The starting design was a nanobody directed at a UvrD-like helicase C-terminal domain-containing protein from Actinomycetes.

Target sequence: MLDHNLRNTRQIADVFAPLTPMRMRALGGDGPAVTVVPCSPEEALETADDQVEELVGEGWRPEHVALITTGRRHPEQRVLQDSVGQQGYWDTFWDTDLVFYGHVLGCKGLERKAVVLCVNESEPQERSREMLYVGLSRATDRLVVVGDPEVIRAMGGLDVASRLGI

Starting nanobody: QVQLVESGGGSVQPGGSLRLSCVVSGYFFFLDAAGWFRQVPGKGLEWVSGIILSDSSTYYADSVKGRFTISQDNAKNTVYLQMNSLKPEDTAMYYCAAAIIVQHLPLPLTYWGKGTQVTVSS

Here is the predicted structure of the unmutated complex.
Amino acid sequence: MLDHNLRNTRQIADVFAPLTPMRMRALGGDGPAVTVVPCSPEEALETADDQVEELVGEGWRPEHVALITTGRRHPEQRVLQDSVGQQGYWDTFWDTDLVFYGHVLGCKGLERKAVVLCVNESEPQERSREMLYVGLSRATDRLVVVGDPEVIRAMGGLDVASRLGI
Amino acid sequence: QVQLVESGGGSVQPGGSLRLSCVVSGYFFFLDAAGWFRQVPGKGLEWVSGIILSDSSTYYADSVKGRFTISQDNAKNTVYLQMNSLKPEDTAMYYCAAAIIVQHLPLPLTYWGKGTQVTVSS
Repeated sequence: MLDHNLRNTRQIADVFAPLTPMRMRALGGDGPAVTVVPCSPEEALETADDQVEELVGEGWRPEHVALITTGRRHPEQRVLQDSVGQQGYWDTFWDTDLVFYGHVLGCKGLERKAVVLCVNESEPQERSREMLYVGLSRATDRLVVVGDPEVIRAMGGLDVASRLGI
Repeated sequence: QVQLVESGGGSVQPGGSLRLSCVVSGYFFFLDAAGWFRQVPGKGLEWVSGIILSDSSTYYADSVKGRFTISQDNAKNTVYLQMNSLKPEDTAMYYCAAAIIVQHLPLPLTYWGKGTQVTVSS
């Protein structure tokens, strides 16, 4: 029987290391370049939209960019899903010309070169840590995290806060 | 909350077979990897086998290669360990574990089951 707090994630990470090398090697080391853009939860969607515009203005191709929320869906995702249904919505992910708008709950196995992760909850929810971890793993080259640093720290804990410099 | 429940342990004679199951409740689809570990009382934890859940790539400790097979059934949110040609030294408490892995964080977010006993003896 595993006694005490054998859920120590450092001890477990050492044992799981054989299972992660392919993703680490594919990313070429330390993972994406990360920027945090602090804002209030109320401003998070607008701030994330601005960050997508900045990425495109810096030369990122739209098809390499995604905006992904941890809280409520972005209006672009909501409007598209309502107008063309779930299948039509997912067809847009594979189109080569479009920024993808999604939610972390739907993004398992999906990656883009540049991701704006919009943490738009006003406070942590039951599954917030899992959702934040999934969101942090979606970018290969560039990651912009938008949201309230106090909320992000509460969701992710010390390891996430240290990685993000908050 | 993600919870892991192992089953399928028991007693078997050398050369026999058992299949362990690990049923995951909660957000199975968030998990990146799962694996089996074992522990003999008084000894350290030993990694046995692992699987990358997105593409079903499998990995084994040298001591079990060719005898054990890890697999998954996504429809049932279950990870299996088929154990063949069992030896007395395979006797241990077997634990299922799973993780959400963010490569640029130092540690994964991990979950453990409570274990199932496997005993191989005459």

All structures and effects on binding described here came from computational prediction, not from experiment. Residues are numbered sequentially along each chain, without an antibody numbering scheme.

The binder's CDR3 lay across target helices, touching Glu130, Tyr133, Leu136 and Arg163, while CDR1 reached target Leu105, Lys108 and Arg127. The framework covered target Leu2, Ile12, Val15 and Phe16. Each step modified the best design so far, called the reference, and was compared with it.

Step 1 made the replacement Val102Ile in CDR3, where valine rested against target Tyr133, Leu136 and Ser137. The variant ranked far worse and could not be placed reliably on the target. The extra methyl group may have been hard to accommodate in the loop as it then stood.

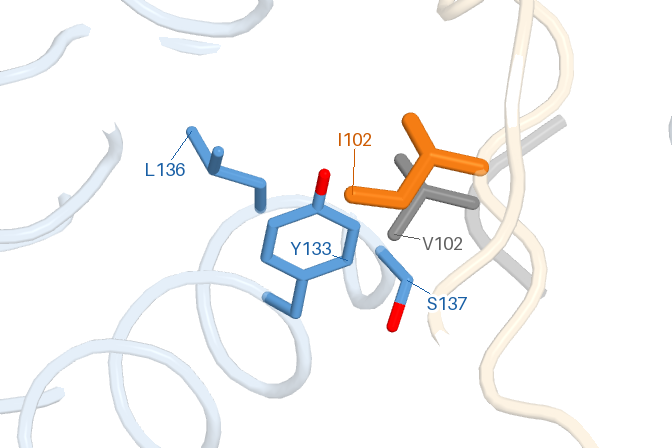
Val102Ile beside target Tyr133, Leu136 and Ser137, with the old side chain gray, the new one orange and target residues blue. Each close-up shows one of several predicted models, with close polar atoms joined by dashes; only those that persist from model to model count as bonds in the text.

In step 2, Leu105Met altered a CDR3 leucine that touched target Tyr133, Val160 and Arg163. This was predicted to be harmful. Methionine kept those partners and added Asp159, so local contacts did not explain the result, although the framework lost some contact with target Met1 and Leu2.

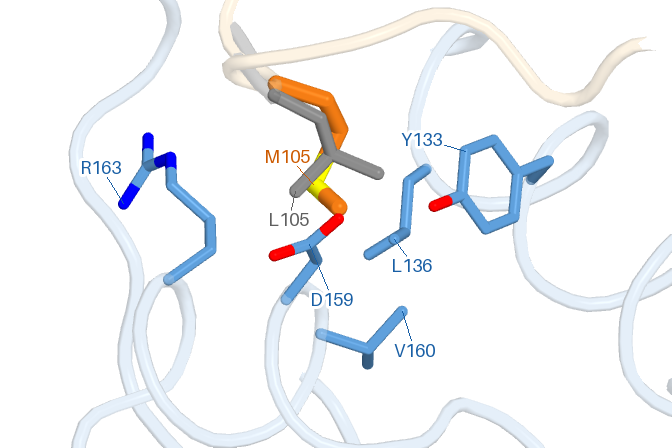
Binder Leu105Met with target Tyr133, Asp159, Val160 and Arg163.

Step 3, Phe30Leu, changed a CDR1 ring lying against target Leu105, Glu130, Met131 and Val134. It ranked better and became the reference. Leucine retained only target Leu105 and Val134. A smaller hydrophobic group may have fitted this patch more easily, though the contacts showed no clear gain.

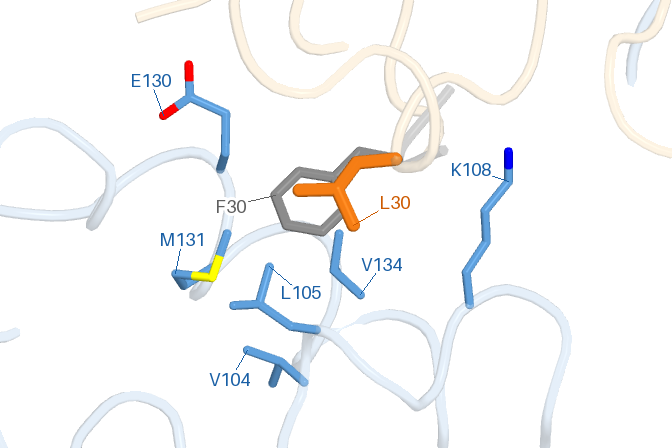
Phe30Leu among target Leu105, Glu130, Met131 and Val134.

Pro106Arg, in step 4, replaced a CDR3 proline next to target Asp159. The ranking hardly moved, and proline stayed. Arginine formed a salt bridge with Asp159 but approached the positive target Arg10, so attraction and repulsion may have cancelled.

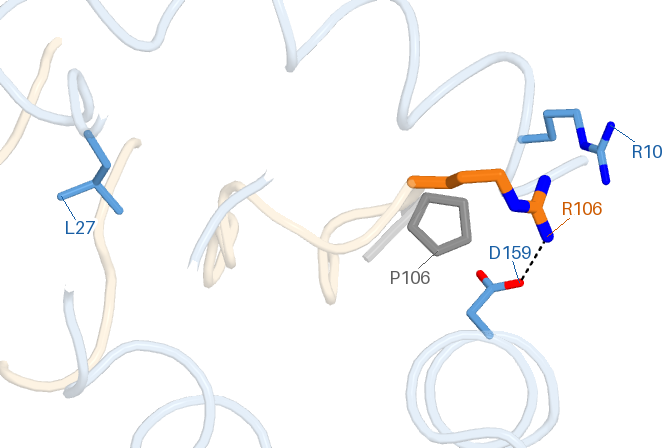
Pro106Arg with target Arg10 and Asp159.

Step 5 used Tyr27Gly to remove a CDR1 side chain that met target Leu105 and Arg127. The replacement was predicted to be harmless but was not adopted. Glycine only grazed Arg127, and binder Leu30 traded target Val134 for Met131, suggesting that the tyrosine's packing contributed little.

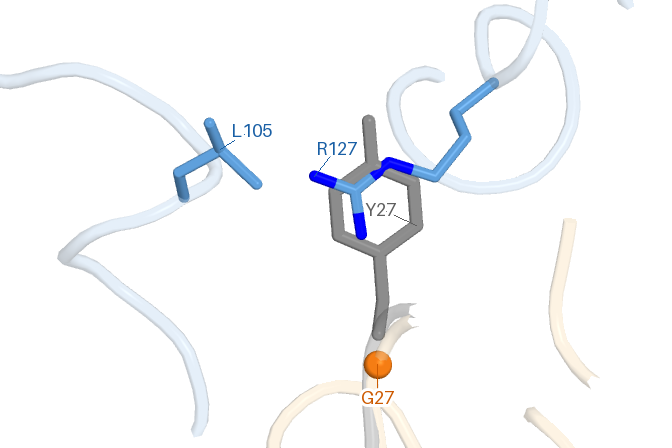
Tyr27Gly near target Leu105 and Arg127.

Step 6 combined Tyr27Asp, Leu30Gln and Leu31Glu in CDR1 with Ile100Asn in CDR3. On the target, the tyrosine had touched Leu105 and Arg127, the first leucine Leu105 and Val134, the second leucine Lys108 only faintly, and the isoleucine Glu130. The set was expected to hurt greatly, and no dependable binding arrangement emerged. Exchanging hydrophobic groups for polar ones plausibly removed packing, but no single replacement could be blamed.

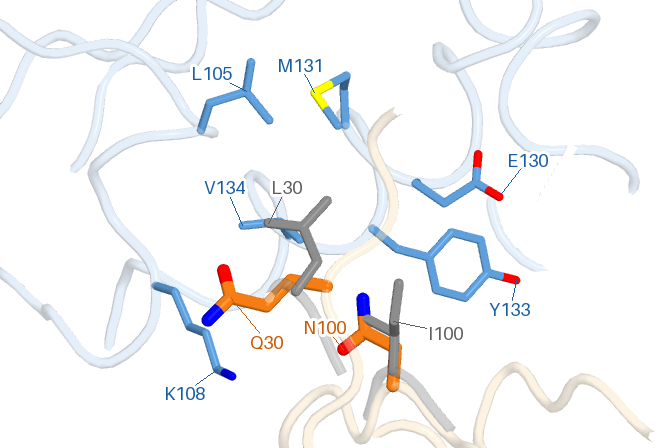
Leu30Gln and Ile100Asn laid onto the earlier design's pose, near target Leu105, Glu130 and Val134.

Step 7 introduced Val102Ile, His104Tyr, Pro106Trp and Thr110Leu, all in CDR3. The valine had contacted target Tyr133, Leu136 and Ser137, and the histidine had lain against target Gly31 and Pro32, hydrogen bonding to Arg163 and the Leu136 backbone. The proline had touched target Asp159, and the threonine had brushed Phe16. The combination ranked better, and all four were carried forward.

Binder Ile102 met target Tyr133 and Leu136, while Tyr104 preserved the packing at Gly31 and Pro32 and the bond to Leu136. Binder Trp106 reached target Pro21, Leu110 reached target Ile12, and the backbone bond to target Arg163 now came from binder Leu105. Added hydrophobic packing may have helped, though the credit could not be divided. Val102Ile had ranked far worse alone, so its effect apparently depended on the surrounding sequence.

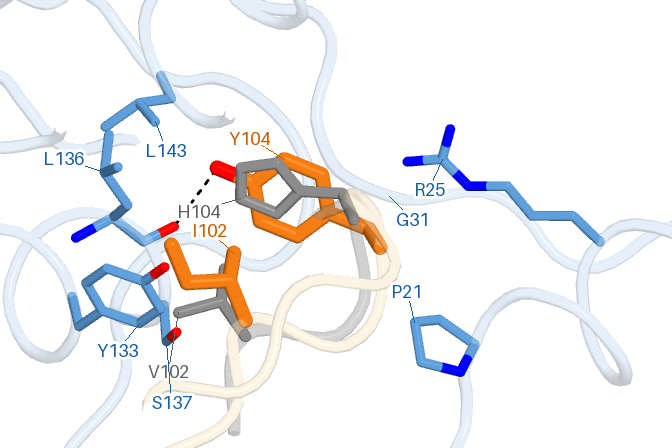
His104Tyr and Val102Ile with target Gly31, Tyr133, Leu136 and Ser137.

In step 8, Trp106Ile exchanged the CDR3 ring on target Pro21 for a smaller, branched group. It ranked far worse, leaving the binder's position uncertain. Hydrophobic character alone seemed insufficient here, perhaps because the altered loop relied on the broad indole surface.

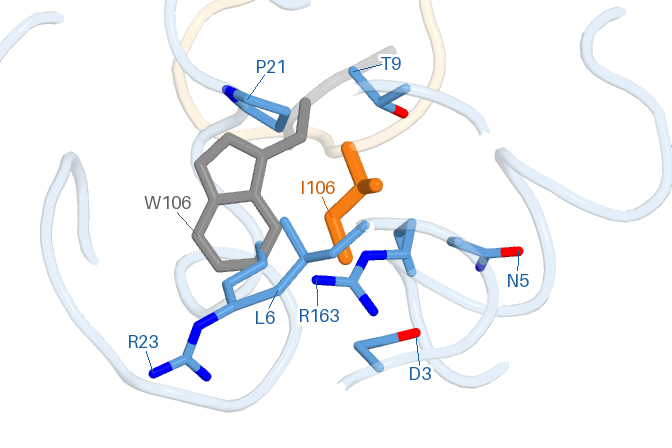
Trp106Ile with target residues including Thr9, Pro21 and Arg23.

Step 9 tested Leu105Tyr, at a binder residue that leaned on target Arg163 and hydrogen bonded to it through the backbone. The replacement was predicted to be very harmful, and no reliable complex formed in the model. One possible cause was a polar hydroxyl left without a partner.

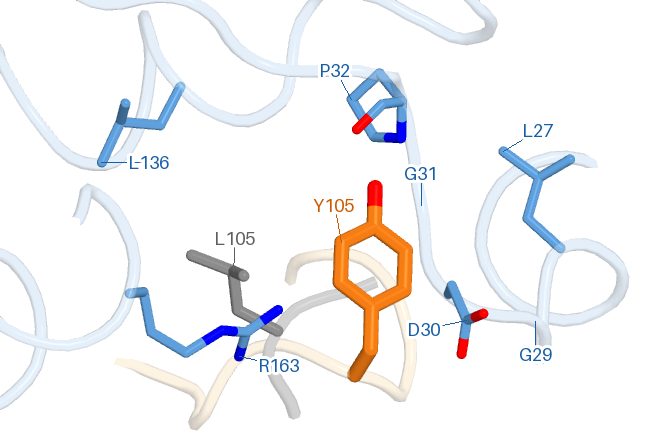
Binder Leu105Tyr near target Pro32, Leu136 and Arg163.

Tyr59Phe, in step 10, removed the hydroxyl from a CDR2 residue in marginal contact with target Pro18. It ranked about level with the reference and was not kept. Phenylalanine settled against target Leu19, and the hydroxyl appeared dispensable.

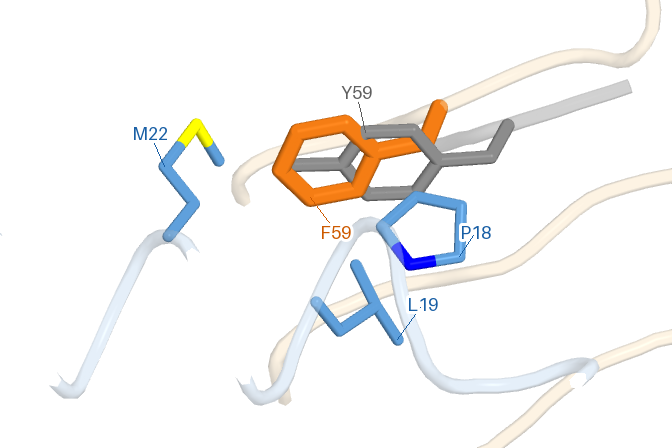
Tyr59Phe beside target Pro18, Leu19 and Met22.

Step 11 returned to the CDR3 leucine on target Arg163 with Leu105Trp. This replacement was expected to help, and the variant became the reference. Tryptophan kept the backbone bond and packing at Arg163 and extended to target Leu164. Its large, mostly nonpolar ring may have covered this helix in a way that methionine and tyrosine could not, although methionine had been tried in an earlier loop.

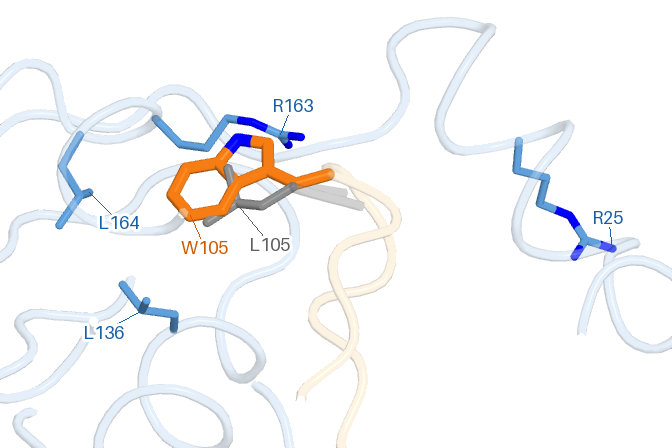
Binder Leu105Trp with target Leu136, Arg163 and Leu164.

Step 12 joined Tyr27Trp and Gly35Ala in CDR1 to Tyr104Arg and Tyr111Pro in CDR3. Binder Tyr27 had touched target Leu105 and Arg127, and Gly35 had just reached target Phe16. Binder Tyr104 had occupied the site formed by target Gly31, Pro32 and Leu136, and Tyr111 had hydrogen bonded to target Glu130. The variant ranked far worse and had no trustworthy placement. Losing two hydrogen-bonding tyrosines was a plausible cause, though neither loss was isolated here.

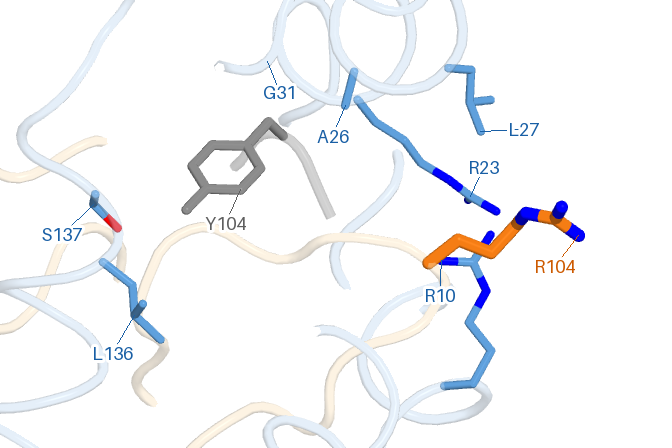
Tyr104Arg laid onto the earlier design's pose, near target Gly31, Leu136 and Ser137.

Step 13 comprised Tyr59Phe, Ile102Val, Tyr104Asp and Leu109Phe. The CDR2 tyrosine now touched target Leu19. In CDR3, the isoleucine touched target Tyr133 and Leu136, the tyrosine Gly31, Pro32 and Leu136, and the leucine Arg129, Glu130 and Tyr133. Together the replacements were predicted to be strongly harmful, with no convincing docked structure. Because Tyr59Phe had been neutral earlier, suspicion fell on the CDR3 changes, including the charge placed beside nonpolar groups.

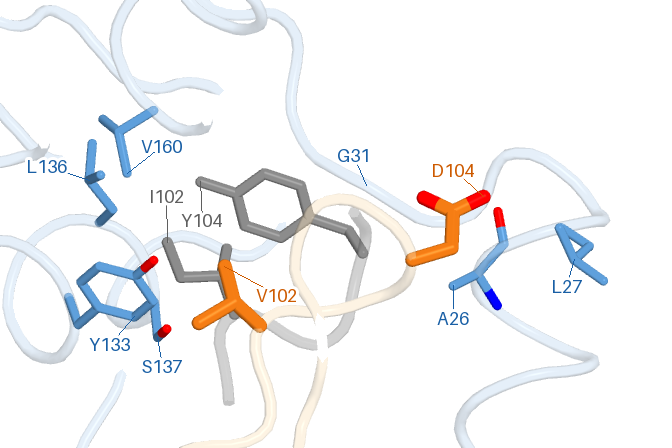
Tyr104Asp and Ile102Val laid onto the earlier design's pose, with target Gly31, Tyr133 and Leu136.

In step 14, Leu109Val shortened the CDR3 side chain against target Arg129, Glu130 and Tyr133. The design ranked far worse, and its contacts could not be assigned with confidence. Valine, branching nearer the backbone, may have lacked the reach to cover this helix.

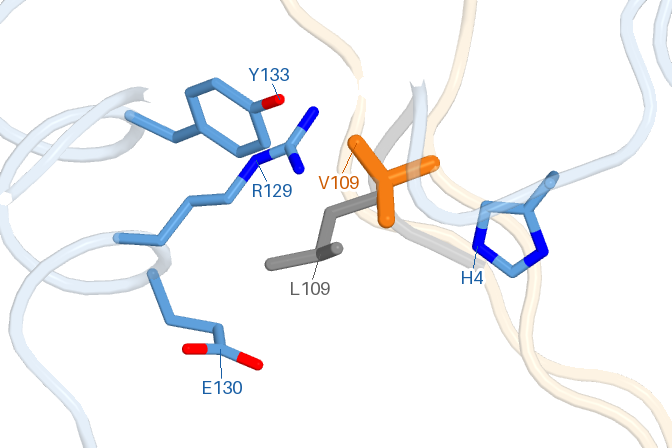
Leu109Val beside target Arg129, Glu130 and Tyr133.

Step 15, Tyr104His, restored the original CDR3 residue where tyrosine met target Gly31, Pro32 and Leu136. The reversal was expected to hurt badly and gave no settled binding mode. Histidine had made several hydrogen bonds in the starting design, so the preference for tyrosine probably belonged to the remodelled loop.

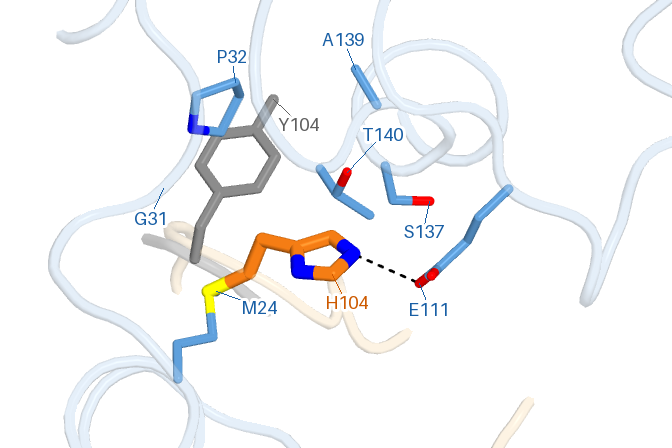
Tyr104His with target Gly31, Pro32 and Ser137.

Asp32Ser, in step 16, replaced a CDR1 aspartate that formed a salt bridge with target Lys108. It ranked far worse, and the modelled complex became unreliable. Serine is shorter and uncharged, which suggested that the charge pair helped anchor CDR1.

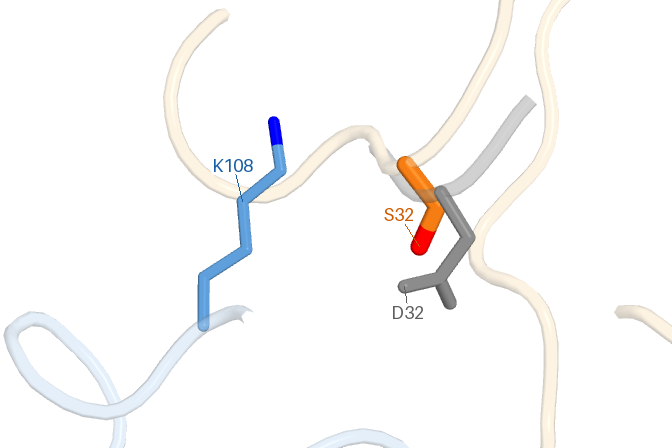
Asp32Ser and target Lys108.

Step 17 combined Phe29Tyr and Leu31Ile in CDR1 with Tyr104Arg and Pro108Ser in CDR3. On the target, the phenylalanine had touched Leu105, the leucine had skimmed Lys108, the tyrosine had met Gly31, Pro32 and Leu136, and the proline had rested on Thr9 and Ala13. The variant ranked far worse. Binder Tyr29 kept its partner, but Ile31 had no steady contact and Ser108 only glancing ones. Binder Arg104 stayed by target Gly31 and Pro32 while losing both packing and the hydrogen bond at Leu136. These losses probably contributed, in unknown shares.

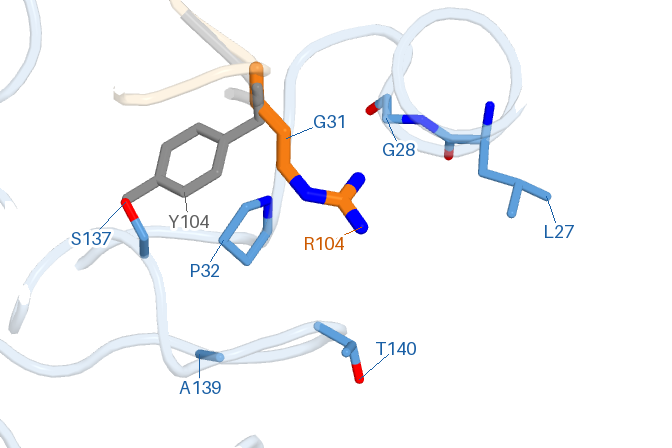
Tyr104Arg near target Gly31, Pro32 and Ser137.

The best design overall was the reference from step 11, carrying Phe30Leu, Val102Ile, His104Tyr, Leu105Trp, Pro106Trp and Thr110Leu. It ranked far better than the start, and its interface was predicted with confidence.

Final nanobody: QVQLVESGGGSVQPGGSLRLSCVVSGYFFLLDAAGWFRQVPGKGLEWVSGIILSDSSTYYADSVKGRFTISQDNAKNTVYLQMNSLKPEDTAMYYCAAAIIIQYWWLPLLYWGKGTQVTVSS

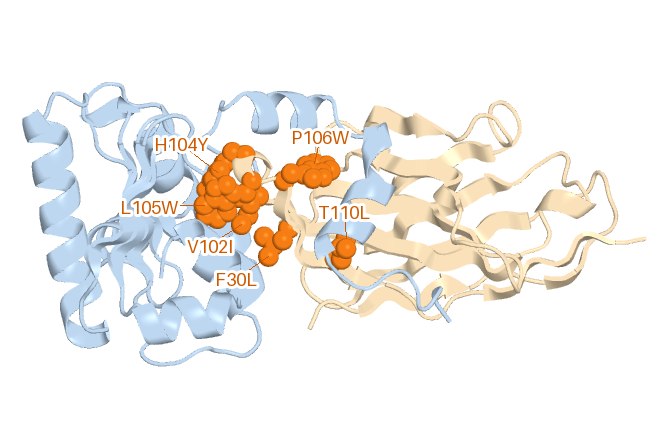
The whole final complex, with the target pale blue, the binder pale orange and side chains that differ from the start as orange spheres.

The predictions favored a hydrophobic, aromatic CDR3 supported by specific polar contacts. In that loop they preferred tyrosine at 104, bonded to the target Leu136 backbone; tryptophan at 105, on target Arg163 and Leu164; and tryptophan at 106, which in the final model lay on target Arg10, Ala13 and Thr20. Leucine suited position 109 against target Tyr133, while binder Ile102 and Leu110 were supported only as part of a combination. In CDR1, the predictions favored leucine at 30 and an aspartate at 32 facing target Lys108. Framework aromatics Phe37, Trp47, Tyr95 and Trp112 covered the target's nonpolar N-terminal region but were never varied.

Binder positions 27 and 59 each tolerated the one replacement tried there alone. The predictions disfavored smaller side chains at 104, 106 and 109 in the remodelled loop, methionine or tyrosine at 105, and loss of the charge at 32, along with combinations that put a charge at 104 or made several hydrophobic contacts polar.